# A nanobody against the Pcc1-like subunit of KEOPS

A single histidine, flanked along its helix by acidic and aliphatic side chains, marks the binding site studied here. The target was the Pcc1-like subunit of the KEOPS complex from Sulfolobaceae, and the binder was a nanobody of 122 residues. All structures and changes in binding were computed predictions, not laboratory measurements.

Target sequence: MSKIKIKYNTENSEEIYRSIKVDNIDLPDGMKINVNKGDNYIEIYIEMEIKSSKDILTLRNTADEILAHIEVIEKVISNVNS

Starting nanobody: QVQLVESGGGSVQAGGSLRLSCAASGSTFSIYIMGWYRQAPGKQRELVAAITSSGRPAYADFVKGRFTISRDNAKNTVYLQMNSLKPEDTAVYYCKAERPRWLRGSGDADYWGQGTQVTVSS

The predicted pose of the binder on its target:
């Protein structure tokens, strides 16, 4: 069982939490995601059973996509033109 | 280098629908966050919707429920389906491609299309 922990500092933790929780329904086999929020942060725990090198790549790609999803949520909240 | 070309704009009466397309060429499309922005005369450019490389969308509050962003990585294209259009949606719509913040290196740039006009008459 391999784990990734992400701690993301944000003032928009409630809105990000709601958006991520809804979107994490269809997980790859052997993967679990737990999301916790605080006042100024989100913590994300990704666990996956590793049977092959493909599973390591899947774990990494999942983490990257969660971070990208947080980024787009924050952009629409602030409506930043960057 | 990525080039973006928007299409699908035009004139429509209030309550109507339009589908915008943004075709990308150049670098690998699938690594980019894609976004639609709009700018009405005399206003600042504002984000309408964005979508991650895997298809996770986010929407500005003012358009949620009426517009849908989607992407087709095989066709290097991002779409904005615009339903229930209102006169206040009148603007030039721009497509944008950018790398996720933590993956962006010093040589990476944001890429913009030249825009497509959407005009909604009452």
């Amino acid at each position: 069982m391999s784990k990734i922990k992400i701690k993301y500092n944000t003032e928009n933790s409630e809105e990000i939490y709601r958006s991520i929780k809804v979107d994490n329904i269809d997980l790859p086999d052997g993967m679990k995601i737990n999301v916790n929020k605080g006042d100024n942060y989100i913590e994300i725990y990704i666990e996956m059973e590793i049977k092959s090198s493909k599973d390591i790549l899947t774990l990494r790609n999942t983490a990257d996509e969660i971070l990208a999803h947080i980024e787009v949520i924050e952009k629409v909240i602030s409506n930043v033109n960057s | 280098q990525v080039q973006l070309v928007e299409s699908g704009g035009g004139s429509v009466q209030a309550g109507g629908s339009l589908r915008l397309s943004c075709a990308a060429s150049g670098s690998t499309f699938s690594i980019y966050i894609m976004g639609w922005y709009r700018q009405a005369p005399g206003k600042q450019r504002e984000l309408v919707a964005a979508i991650t490389s895997s298809g996770r969308p986010a929407y500005a509050d003012f358009v949620k429920g009426r517009f849908t962003i989607s992407r087709d990585n095989a066709k290097n294209t991002v779409y904005l389906q615009m339903n229930s259009l209102k006169p206040e949606d009148t603007a030039v719509y721009y497509c944008k491609a950018e790398r996720p913040r933590w993956l962006r290196g010093s040589g990476d740039a944001d890429y913009w299309g030249q825009g497509t006009q959407v005009t909604v008459s009452s």

Numbering runs sequentially along each chain and follows no antibody scheme. In the starting model, the binder's CDR2 lay against target E65, H69 and V72, while CDR3 reached target D64, L67, E71 and K75. Each round altered the working design, the best one so far, and was compared with it.

## The edges of the site

Round 1 combined Y59→S in CDR2 with E98→K in CDR3, and the pair ranked worse. Binder E98 had formed a salt bridge with target K75, despite the nearby negative charge of target E71. The nanobody now adopted a different pose, with K98 against target V72, and position 59 went from grazing target V76 to grazing V80 and N81. The lost salt bridge may have mattered, but the two substitutions could not be separated.

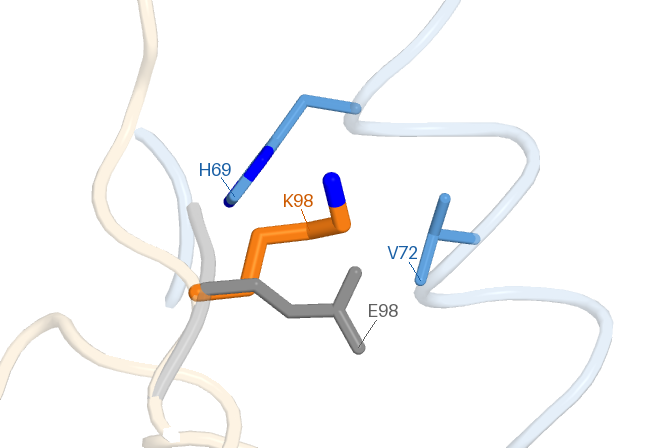
E98→K near target H69 and V72, with the old binder laid onto the new pose, the old side chain gray, the new one orange and target residues blue. Throughout, dashed lines are the polar contacts of just the one model drawn; the text counts only contacts that most of the models share.

In round 2, D110→N in CDR3 was predicted to diminish binding sharply. The aspartate had only brushed target S82, yet its neutral counterpart left the nanobody without a reliable pose. So faint a contact did not explain the result.

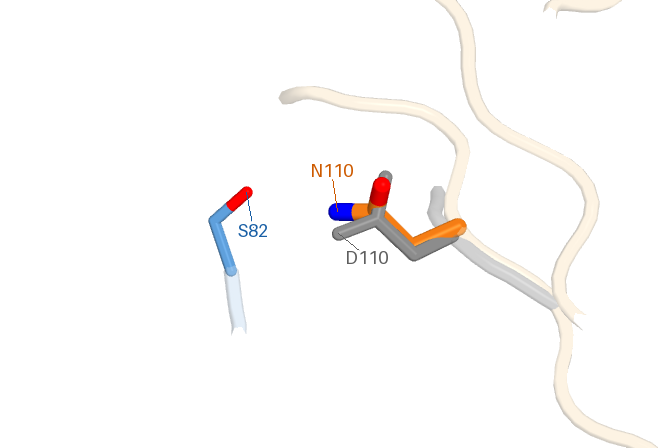
D110→N near target S82, with the variant laid onto the earlier design's pose.

## CDR2 along the helix

Round 3 tested T52→S, and the predicted effect was strongly negative. Binder T52 had hydrogen-bonded to target E65 while resting on A68, H69 and V72; with serine, the complex could not be modelled confidently. Serine keeps the hydroxyl but lacks the methyl group, suggesting that this position needed nonpolar bulk as well as a hydrogen bond.

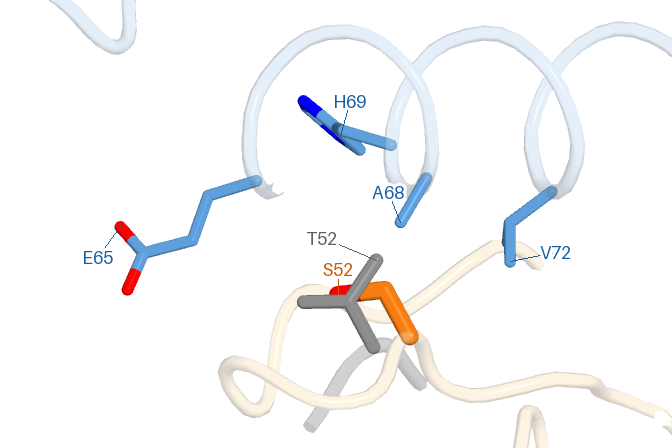
T52→S beside target E65, A68, H69 and V72.

R56→I, in round 4, ranked far worse. The arginine had lain against target H69 and donated a hydrogen bond to the backbone of D23. Isoleucine is shorter and has no side-chain donor, which may be why no dependable pose emerged.

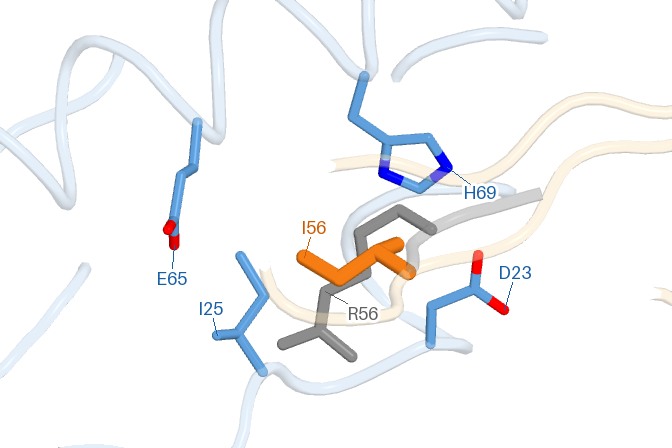
R56→I among target D23, I25, E65 and H69.

## Around the central valine and the CDR3 loop

Round 5 paired I33→K in CDR1 with E98→D and was expected to hurt badly. The binding geometry became uncertain. Lysine put a charge where isoleucine had covered target V72, and aspartate shortened the side chain that had reached target K75. Either could have been responsible.

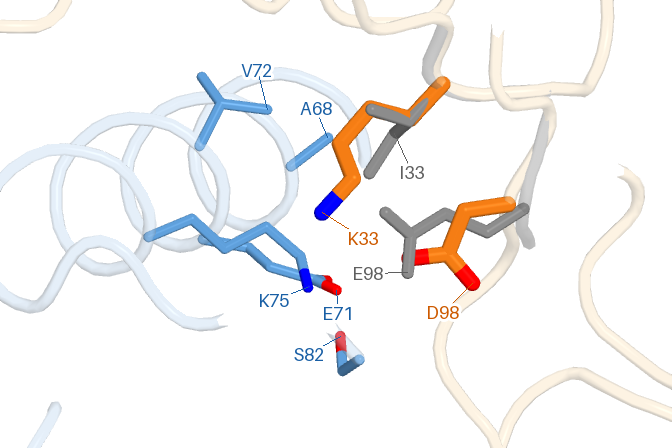
I33→K and E98→D near target A68, E71, V72, K75 and S82, with the variant laid onto the earlier design's pose.

With W102→A in round 6, the modelled interaction stayed about the same. The CDR3 tryptophan had hydrogen-bonded to target D64 and covered D64, L67 and A68, whereas alanine merely grazed L67. For all its contacts, the large ring apparently gave little net benefit. The starting sequence remained the working design.

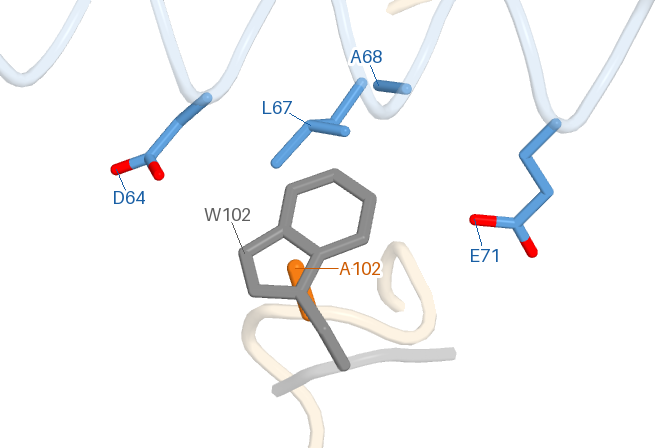
W102→A beside target D64, L67, A68 and E71.

Round 7 introduced E98→H alone, which was predicted to diminish binding greatly. No trustworthy pose was found. A largely neutral histidine would ease repulsion from target E71 but give up the salt bridge to K75, so the bridge appeared to be the more important of the two.

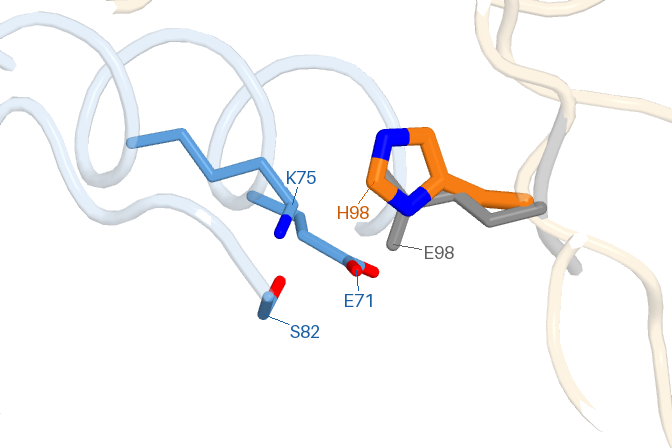
E98→H near target E71, K75 and S82, with the variant laid onto the earlier design's pose.

After I33→Y in round 8, the modelled interaction became much weaker. Tyrosine still lay on target V72 and added packing and a hydrogen bond with E71, but binder L47 lost its backbone hydrogen bond to target N79. The larger ring may have disturbed the fit farther along the helix.

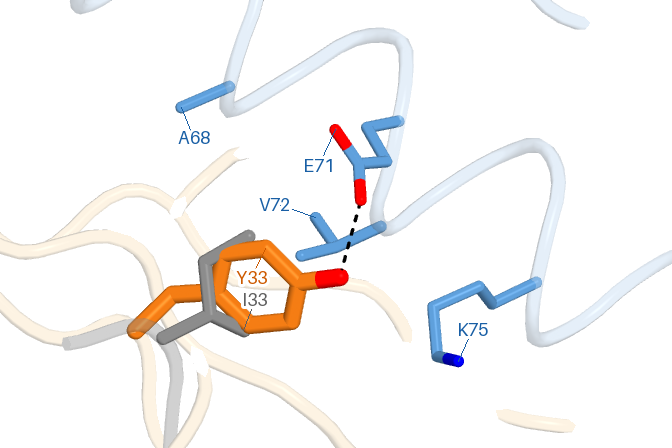
I33→Y beside target A68, E71, V72 and K75.

Round 9 made T52→G and R101→N together, and the variant ranked far worse, with no convincing placement on the target. Glycine removed the side chain that had met target E65 and H69. Binder R101 had hydrogen-bonded to target Y8 and, through its backbone, to E71, and asparagine has much less reach. The loss echoed round 3, though neither substitution was isolated.

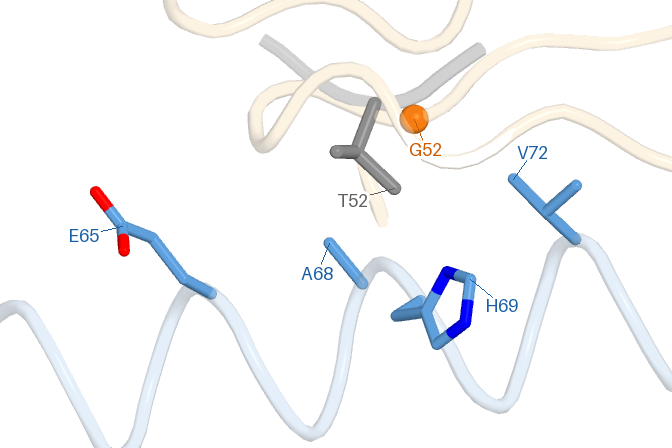
T52→G beside target E65, A68, H69 and V72.

In round 10, W102→R was predicted to boost binding. Arginine kept the packing on target L67 but gave up the tryptophan's other contacts, and binder S53 lost its hydrogen bond to target E65. These changes did not account for the gain. A positive charge near acidic target D64 was a plausible advantage that neither tryptophan nor alanine offered. The variant became the working design.

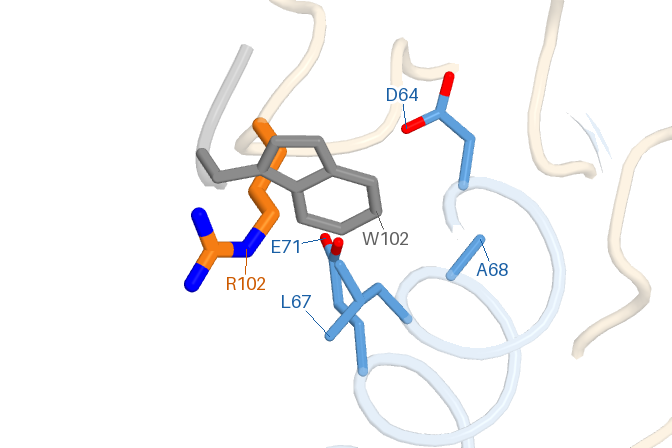
W102→R beside target D64, L67, A68 and E71.

## The acidic patch and its neighbours

Round 11 combined I33→D with S53→T, and the predicted effect was strongly negative. D33 scarcely reached target V72, and T53 made no stable contact where serine had brushed target E65. Binder T52 gained packing on V72 but lost its hold on E65 and H69, while binder S54 lost its backbone hydrogen bond to E65. A carboxylate beside a valine seemed a poor match, although threonine may have shared the blame.

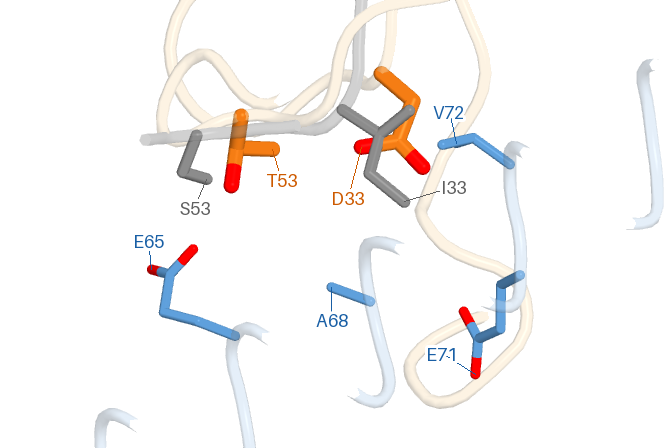
I33→D and S53→T near target E65, A68, E71 and V72.

S53→R, in round 12, ranked better. In place of serine's glancing contact, arginine lay along target E65, formed a salt bridge with it and added a backbone hydrogen bond. Binder R56 also gained a hydrogen bond to target N24, though binder L103 came away from D64. A long, positive side chain probably suited this acidic surface, and R53 joined R102 in the working design.

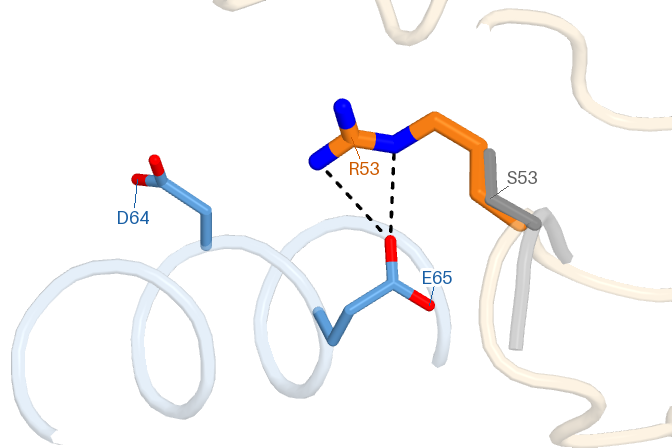
S53→R beside target D64 and E65.

Round 13 brought G55→S and Y59→L, which together were expected to help. Position 55 had no lasting target contact before or after, and leucine only skimmed target V76, as tyrosine had. Binder R56, however, gained packing on target D23, hinting at an indirect adjustment of CDR2. Both substitutions were carried forward, with neither credited alone.

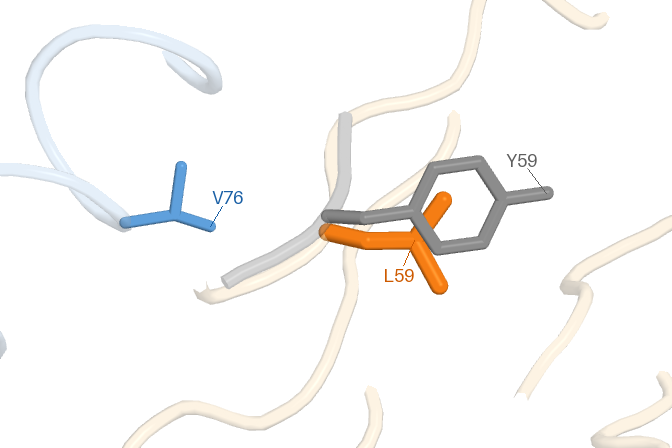
Y59→L near target V76.

With I33→N in round 14, the modelled interaction got weaker. Asparagine lightly touched target A68, E71 and V72 instead of sitting firmly on the valine. Binder T52 picked up packing on V72, but R53 lost its backbone hydrogen bond to target E65 and R56 its packing on D23. As with the earlier replacements, a compact hydrophobic side chain seemed the better partner for V72.

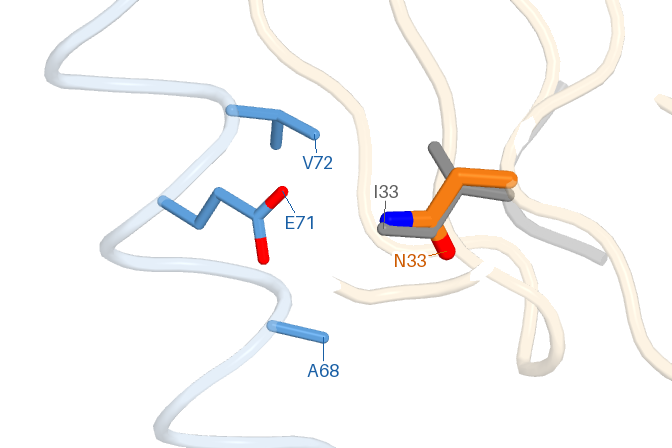
I33→N beside target A68, E71 and V72.

Round 15 tested P100→R in CDR3, and the predicted effect was negative. Arginine preserved proline's packing on target A68 and added a salt bridge to D64, while binder E98 no longer sat close to target E71. Yet binder R53 and R56 lost their packing on target E65 and D23, respectively. Proline's rigidity may have supported the overall fit more than another charge pair could.

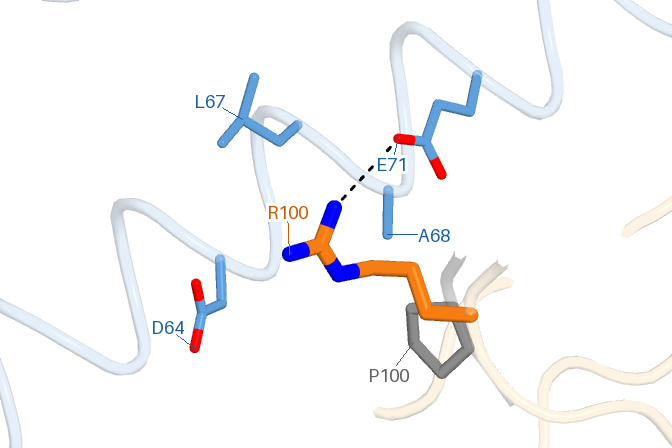
P100→R beside target D64, L67, A68 and E71.

In round 16, R53→T ranked far worse. Threonine hydrogen-bonded to target E65 but lacked arginine's salt bridge, packing and backbone bond. Binder R56 lost its hydrogen bond to target N24, although T52 gained packing on V72. Together with the serine result, this suggested that a short hydroxyl side chain was no match for arginine's length and charge.

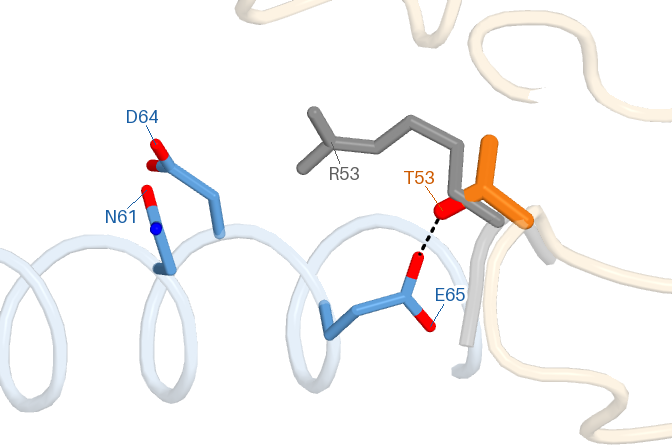
R53→T near target N61, D64 and E65.

## What the target asks of a binder

The best design was that of round 13, carrying S53→R, G55→S, Y59→L and W102→R. It ranked far better than the start, and its interface was predicted with confidence.

Final nanobody: QVQLVESGGGSVQAGGSLRLSCAASGSTFSIYIMGWYRQAPGKQRELVAAITRSSRPALADFVKGRFTISRDNAKNTVYLQMNSLKPEDTAVYYCKAERPRRLRGSGDADYWGQGTQVTVSS

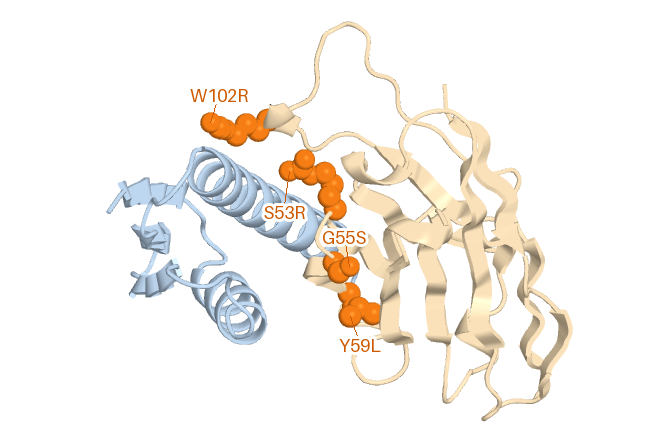
The final complex, with the target pale blue, the binder pale orange and side chains that differ from the start shown as orange spheres.

The predictions favored a close nonpolar fit in the middle of the site. Binder I33, A50 and A58 covered target V72, with L47 beside them on K75 and V76. Position 33 did best as isoleucine, and position 52 as threonine, which bonded to target E65 while packing on A68 and H69.

Around this centre, the models favored long, charged side chains in particular places. In the final complex, binder R53 paired with target E65, supported by hydrogen bonds from S54, and binder R102 paired with target D64. Binder R56 spanned target D23, N24 and H69, and binder E98 answered the positive charge of target K75.

The predictions argued against polar, charged or bulky aromatic residues at binder position 33, smaller ones at 52, and removing the charges at 53, 56, 98 or 110. They also favored keeping P100: a new salt bridge there, like a new hydrogen bond at position 33, came with lost contacts elsewhere and weaker predicted binding.